# Shaping a minibinder for an Actinomycetes transcriptional regulator

Our target is a transcriptional regulator from Actinomycetes.

Target sequence: MTGDRWTDDRRPVRETTGMRSVNRGQSGPKNGSVQARVVAEMRHRIIRGDIGPGSPLAELALAEEFGVSRTPVREALKQLQTEGLVEIRPRVGTFVTAPSRREITELFEMKELLEGAAARLLAQRGRVAEIELLERNLREADNAVERDNRERYAELVQEFHDLLIAGADNSKLEAHYRTLMNQLAYSRLVTTSLSRPGRARQSDREHHHVLELILEKDGDSAEHVMREHVRASRRALLAGLPPAGGTAGA

Starting binder: MIKEIIRELLKLSPEEAQKAMIEYFQAAEESGDAKLARQISQLGPPFYWYYVFPGQEEKLREALRKALKQ

Modelled complex:
Amino acid sequence: MTGDRWTDDRRPVRETTGMRSVNRGQSGPKNGSVQARVVAEMRHRIIRGDIGPGSPLAELALAEEFGVSRTPVREALKQLQTEGLVEIRPRVGTFVTAPSRREITELFEMKELLEGAAARLLAQRGRVAEIELLERNLREADNAVERDNRERYAELVQEFHDLLIAGADNSKLEAHYRTLMNQLAYSRLVTTSLSRPGRARQSDREHHHVLELILEKDGDSAEHVMREHVRASRRALLAGLPPAGGTAGA
Amino acid sequence: MIKEIIRELLKLSPEEAQKAMIEYFQAAEESGDAKLARQISQLGPPFYWYYVFPGQEEKLREALRKALKQ
């Protein structure tokens, strides 16, 4: 993941030492402290889905697994909560983030705004590396949809959105988006949102439309179409969820 | 011990089972049983998916039965 890609042409390379301008959760500690290793490993497990939403996390079990005392584990969990990946509930425990149906709706409303803005910003930048990567992404997505390879398509959907955000070249937007997507646990929900008949093909057409408008430098239309795409994805996801009779926080 | 816990969870409604799972987890933590706490933690996701996707009670029970058999 850390290739020359991080030195995109539009990104000011003047800043900060060595190009590590943005990262997931301000990683890159110079020392690989015990706490930082626990954070990095747990973040990886949660994002990959090895530890699923709603799992309680045990300080003692984690300390034993990592061969460390409970203090760095406790601090790592606090950091992970700041990143949106866990929720510490006083006197109850710590849980991998598990948004309620209401929270999913609210987080998708924010997702719509951020991705729409990213599409507009990218349209204004011209031919940057992310454009070429998006073109390749869509060719691979066409193939995955044609072959009915839902798992591969879900990966390409996540990549599409990541490239869009990176292409906006706004480190604050990227940081807020990363926290939002952690809170949404989106890596787990994307396959569900694509499970409806015809949704993957429609999603692929929507992505093509967004990129087309970005290439035409029509930032207003790119933003509008990207927001409509996110709304369509929300509708597809929510159609598969239980009715809103449950409480928030379930 | 984890198998006994899973058998008890299977006797309960999904909502009661989730509450009980959390209580078993807390007890394992208080007793310092790191292995048991980790095993119970792995039961969390089936309960979350039960609340997120309609019609998932049988899938929840299947996940618990699978965990019972390892």

Every structure and outcome here comes from a computer prediction, and real binding may differ.

## Along the binder's second and third helices

The starting binder is our first template, the design to beat. We change its Gly32 to Ile and Tyr48 to Leu. Gly32 only grazes target Leu60, while Tyr48 lies against target Pro53, Ala98 and Pro99 and hydrogen-bonds to the Pro99 backbone. With both changes applied, predicted binding is reduced, and the model cannot place the binder reliably. Losing the tyrosine is the likelier cause, though this step cannot separate the two.

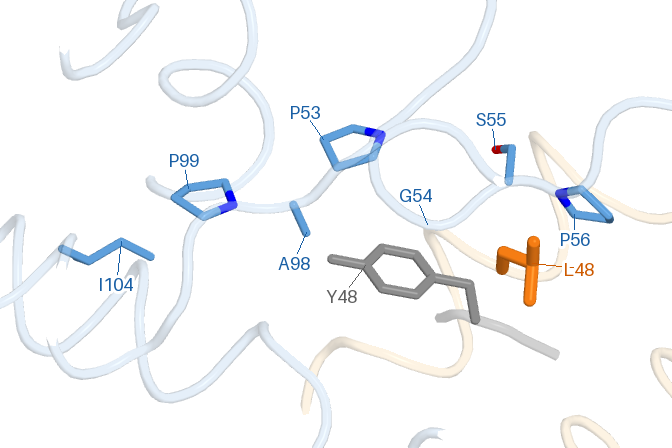
Tyr48 to Leu, with the old side chain gray, the new one orange, and target residues including Pro53, Ala98 and Pro99 blue. In every panel, a dashed line is a polar contact in that particular model; the discussion ignores those that don't recur across predictions.

On helix 2, binder Gln26 hydrogen-bonds to the backbone of target Val92. The variant Gln26 to Trp behaves in the model as a compromised binder, so we keep the template. No dependable complex emerges; perhaps the double ring is too bulky to make that bond.

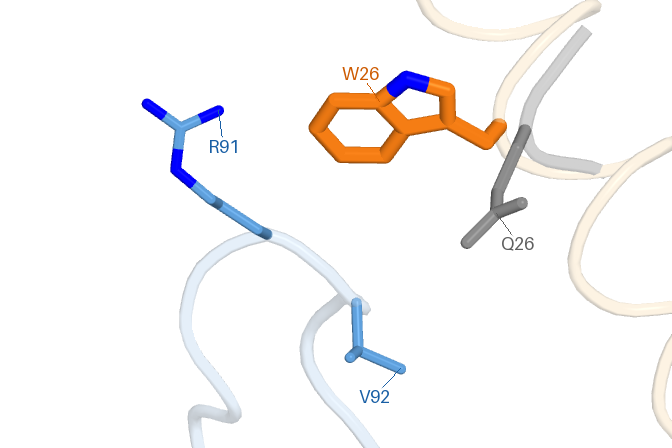
Gln26 to Trp beside target Arg91 and Val92.

Next is Pro45 to Leu, in helix 3, where the proline rests on target Gly52. The model says this weakens the interface, and the binder's position becomes uncertain. Glycine lets a partner come very close, so a compact ring may fit where leucine sticks out too far.

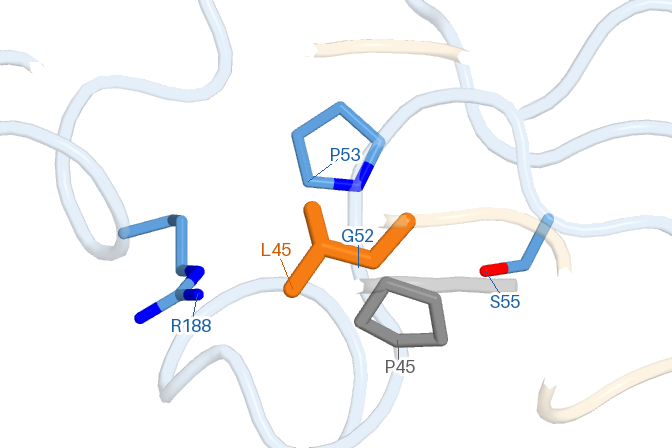
Pro45 to Leu near target Gly52, Pro53 and Arg188.

One turn back, we change Ser41 to Thr. The serine touches target Pro56 and hydrogen-bonds to its backbone. This variant is predicted to bind worse, with no settled arrangement on the target. Notice that threonine keeps the hydroxyl: its extra methyl may crowd the site or turn that hydroxyl away.

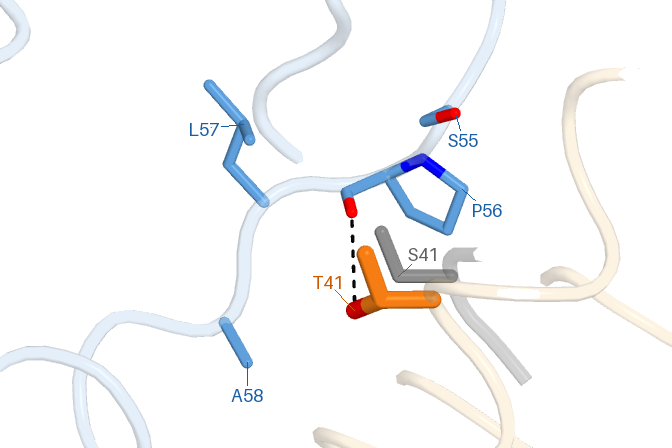
Ser41 to Thr alongside target Ser55 through Ala58.

Now take three changes together: Glu29 to Lys, Arg38 to Phe and Phe53 to Met. Glu29 meets target Ala58, Arg38 in helix 3 brushes target Ala61, and Phe53, in the following loop, leans on target Leu241. If these are engineered in, the target is expected to find the binder a looser partner. We get no trustworthy contacts. The charge reversal is one suspect, but any of the three could contribute.

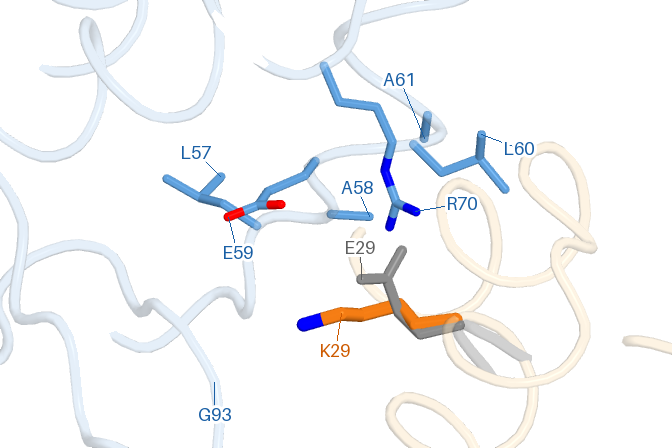
Glu29 to Lys, laid onto the earlier design's pose, near target Ala58, Glu59, Leu60 and Arg70.

Let's return to the binder ring that spans target Pro53, Ala98 and Pro99, and change only Tyr48 to Asn. This appears to impair modelled binding, leaving the docking unresolved. Asparagine can form hydrogen bonds, but it is probably too short to reach the same backbone, and it offers the prolines no aromatic face.

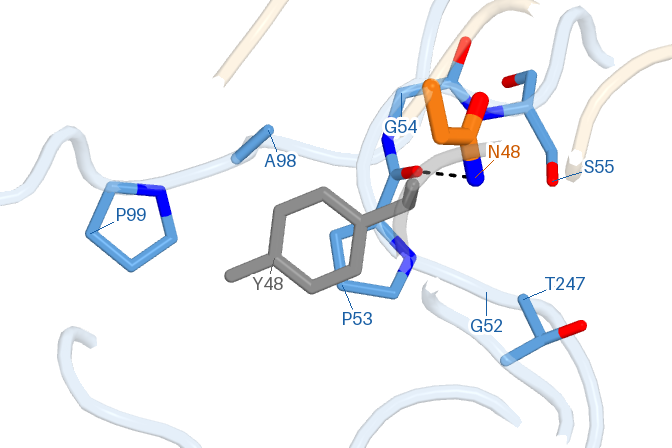
Tyr48 to Asn among target Pro53, Ala98 and Pro99.

Binder Gly44, in helix 3, skims the target loop from Pro53 to Pro56. With Gly44 to Thr applied, computed binding is reduced, and no clear binding mode remains. A side chain that branches right beside the backbone may be more than this gap can hold.

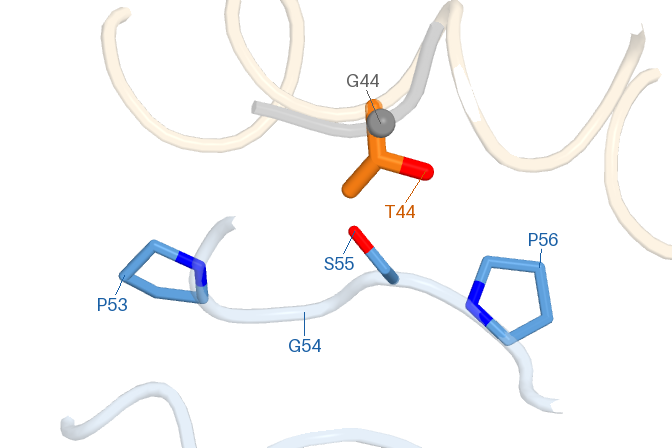
Gly44 to Thr facing target Pro53, Gly54, Ser55 and Pro56.

## Around the end of helix 3

Still on the starting template, we pair Tyr48 to Leu with Tyr51 to Pro. Tyr48 has its contacts with target Pro53, Ala98 and Pro99, whereas Tyr51 has no lasting contact. The variant behaves as a poorer binder in the prediction and cannot be placed with confidence. Besides the loss of the ring at 48, proline could distort the helix.

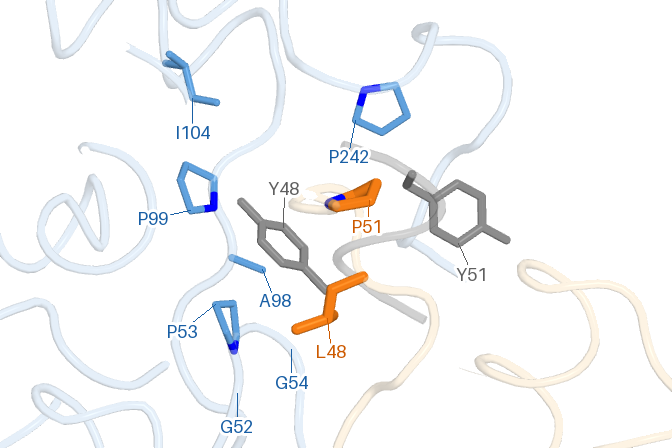
Tyr48 to Leu and Tyr51 to Pro, with target Pro53, Ala98, Pro99 and Ile104.

This step changes Ala34 to Gly, Tyr50 to Thr and Val52 to Ala, all in helix 3. Only Ala34 steadily touches the target, at Leu60, Ala61 and Glu64. The model says the trio weakens the interface, and it offers no reliable geometry. Glycine removes a packing methyl and tends to loosen helices, though the other changes may matter too.

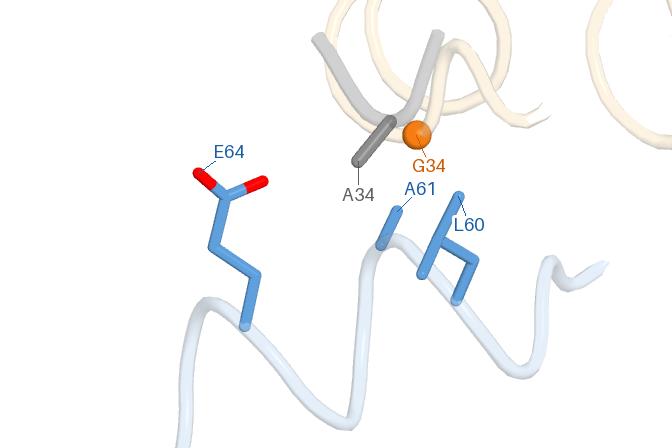
Ala34 to Gly, superimposed on the earlier design's pose, with target Leu60, Ala61 and Glu64.

Just past the helix, binder Phe53 sits against target Leu241. The Phe53 to Trp variant is predicted to bind better, and it becomes our template. Tryptophan keeps target Leu241 and also reaches Pro242, so its broader ring probably covers more of this nonpolar patch.

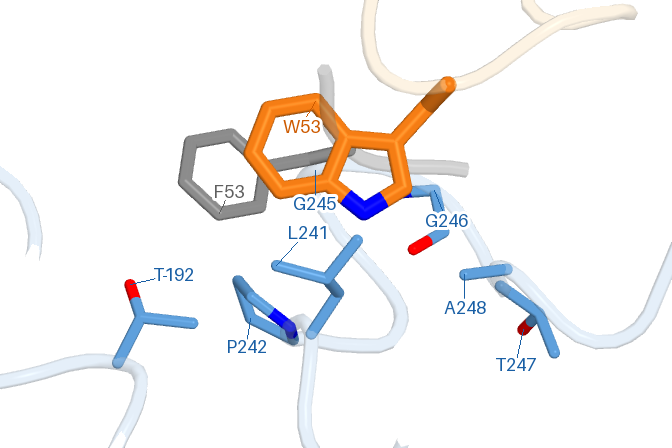
Phe53 to Trp near target Thr192, Leu241, Pro242 and Ala248.

## Around target Pro56 and Ala58

Back on helix 2, we change Met21 to Ile, where methionine contacts target Pro56. If this is built in, the target is expected to find a far looser partner. The binder has no convincing placement. Both residues are hydrophobic, which suggests that methionine's reach and flexibility matter here.

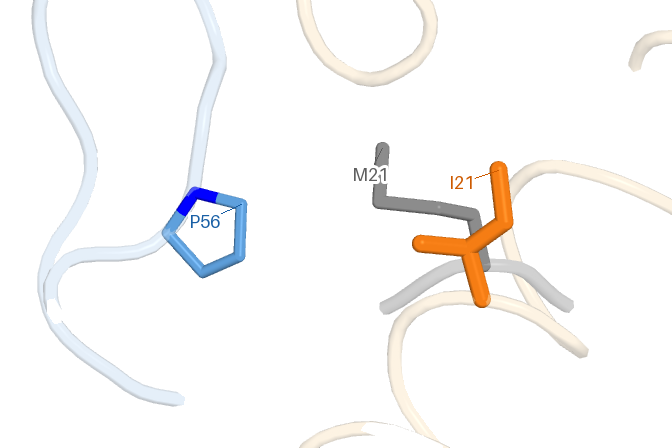
Met21 to Ile next to target Pro56.

Now we combine Ile22 to Leu, Trp53 to Phe and Gln56 to Asn. Ile22, on helix 2, touches target Phe95, Trp53 covers target Leu241 and Pro242, and the binder's loop residue Gln56 has no regular partner. Together they appear to have little effect on predicted binding, so the template stays.

Leu22 adds target Pro56, Phe53 settles on target Leu189, Thr192 and Leu237, and Asn56 remains unengaged. Meanwhile, binder Gln26 loses its hydrogen bond. Gains and losses may simply cancel.

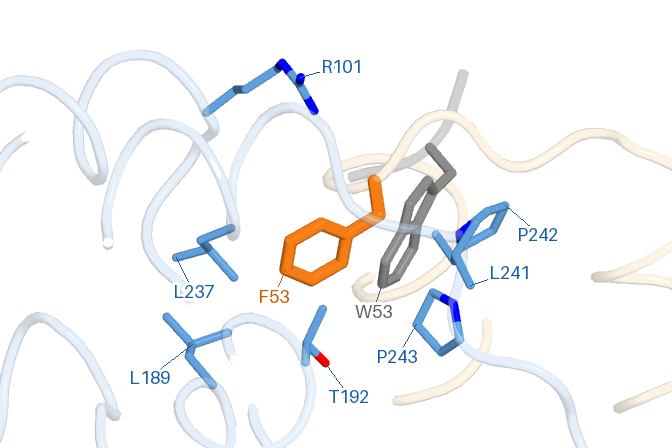
Trp53 to Phe among target Leu189, Thr192, Leu237, Leu241 and Pro242.

Binder Ala37, on helix 3, makes glancing contact with target Ala58. With Ala37 to Leu applied, predicted binding is greatly reduced, and the complex is poorly defined. A light contact need not mean spare room: leucine may push the two surfaces apart.

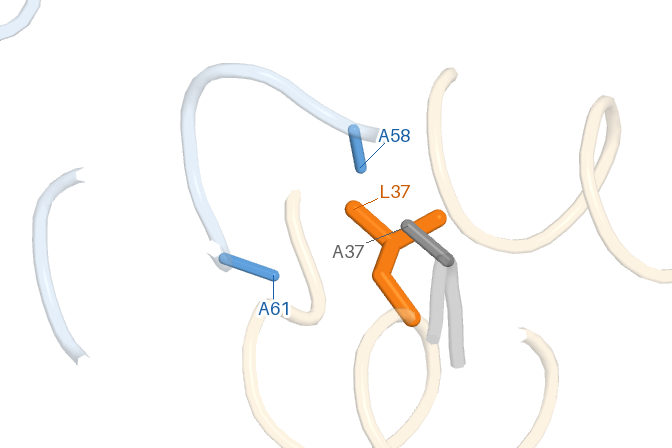
Ala37 to Leu opposite target Ala58 and Ala61.

We next try Glu29 to Gln with Ala37 to Ile. Both original residues meet target Ala58, the alanine only faintly. In this template, Glu29 also hydrogen-bonds to the backbone of target Glu59 and Leu60, despite Glu59's like charge. The variant behaves in the model as a severely compromised binder, with no credible docking. Glutamine may accept those bonds less well, isoleucine may crowd the site, or both.

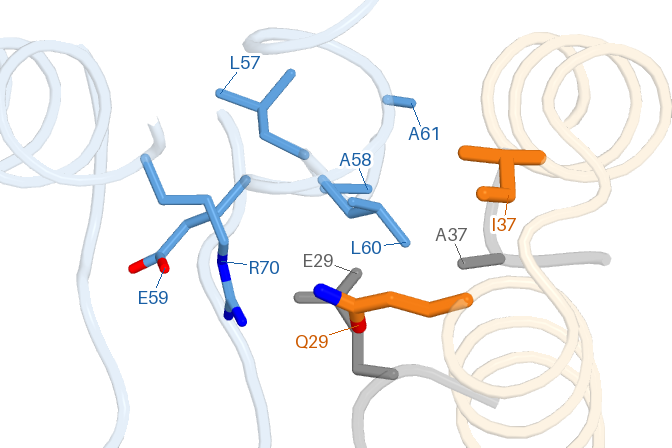
Glu29 to Gln and Ala37 to Ile, with target Ala58, Glu59, Leu60 and Ala61.

What about Glu29 to Lys alone, reversing the charge that sits by target Ala58, Glu59 and Leu60? The model says this sharply weakens the interface, and it finds no firm position for the binder. You might expect lysine to welcome the nearby acid, but it cannot accept hydrogen bonds from backbone amides, and those seem to count for more.

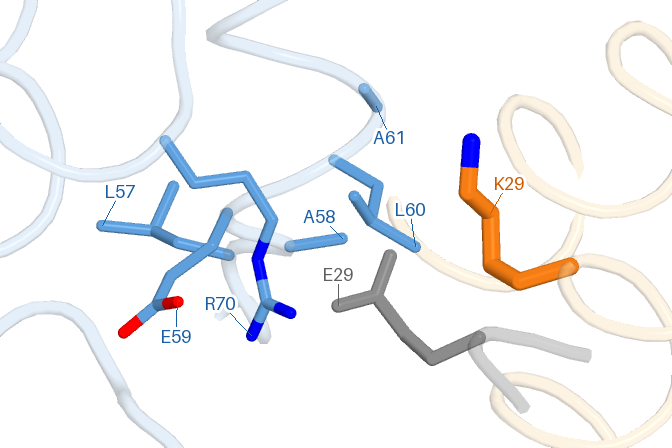
Glu29 to Lys beside target Ala58, Glu59, Leu60 and Arg70.

In the template, binder Gly44 lightly brushes target Pro53, Gly54 and Ser55. The Gly44 to Ala variant binds better in the prediction, and we carry it forward. Alanine now nestles against target Ser55. A single methyl plausibly fits where threonine was too large, and it may also steady the helix.

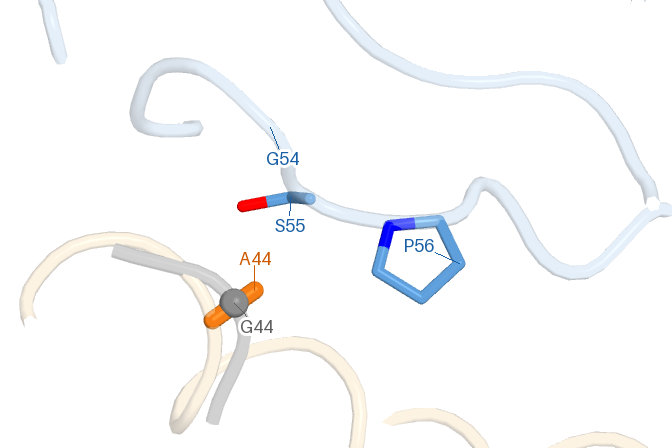
Gly44 to Ala against target Gly54, Ser55 and Pro56.

## Around target Phe95, Arg101 and Pro242

Here we change Ile22 to Met, Gln26 to His and Val52 to Leu. Ile22 rests on target Phe95, Gln26 bonds to the backbone of target Val92, and Val52 now hydrogen-bonds through its own backbone to target Arg101. With these engineered in, the target is expected to find a tighter partner, and all three enter the template.

Met22 bridges target Pro56 and Phe95, and His26 preserves the bond to Val92. Leu52 keeps its backbone bond and adds packing against target Arg101 and Ile104, although binder Ala44 loses its packing on Ser55. Longer nonpolar side chains may explain the gain, but we cannot credit any one change.

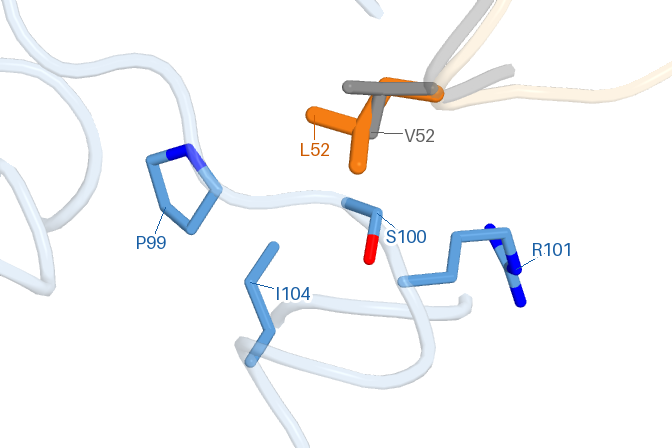
Val52 to Leu near target Pro99, Ser100, Arg101 and Ile104.

Then come Lys11 to Arg, in helix 1, and Lys59 to Ala, in helix 4. Lys11 has no persistent target contact, while Lys59 touches target Pro242. The pair appears to improve computed binding, and we keep both. Neither new residue holds a contact with the target, though binder Phe25 gains one with target Leu57. The contacts do not really explain this result.

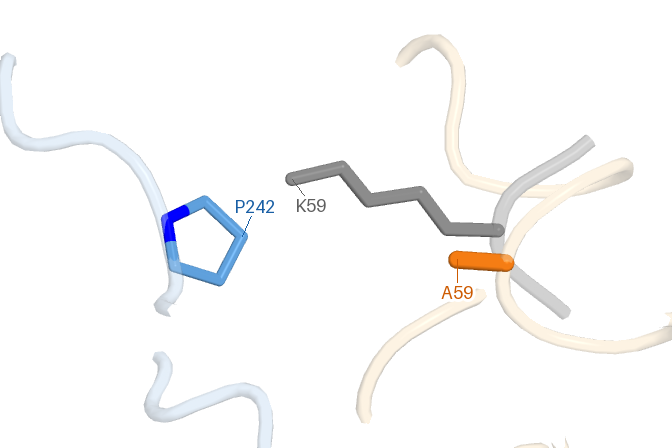
Lys59 to Ala beside target Pro242.

## The interface as a whole

That step gives our best design, predicted to bind far better than the start, with a confidently modelled interface. It carries Arg11, Met22, His26, Ala44, Leu52, Trp53 and Ala59.

Final binder: MIKEIIRELLRLSPEEAQKAMMEYFHAAEESGDAKLARQISQLAPPFYWYYLWPGQEEALREALRKALKQ

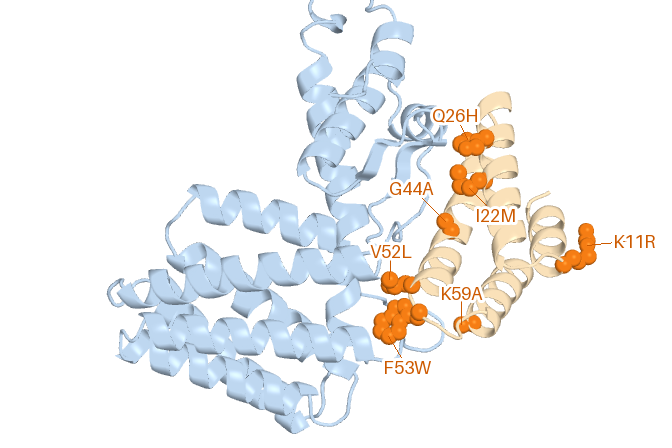
The final complex, with the target pale blue, the binder pale orange, and side chains that differ from the start as orange spheres.

So what does this target want? The predictions favor nonpolar cover around its Pro56, with binder Met22 reaching across to target Phe95 and binder Phe25 lying along target Pro56 to Ala58. They also prefer methionine to isoleucine at binder position 21. The target's exposed backbone calls for hydrogen-bond partners: binder His26 or Gln26 for Val92, Ser41 for Pro56, and Tyr48 for Pro99. Glutamate is favored at binder position 29, even beside a target acid.

Where helix 3 runs close to the target, the predictions favor compact binder residues: Ala34, Ala37, Ser41, Ala44 and Pro45. Toward its end they favor large ones. Tyr48 lies between target prolines, Trp49 meets target Pro53 and Leu189, Leu52 meets target Arg101 and Ile104, and Trp53 ends up against target Thr192, Pro242 and Ala248.

For predicted binding, then, avoid bulky or branched side chains at binder positions 37, 41, 44 and 45, tryptophan at 26, lysine at 29, and giving up the tyrosine at 48.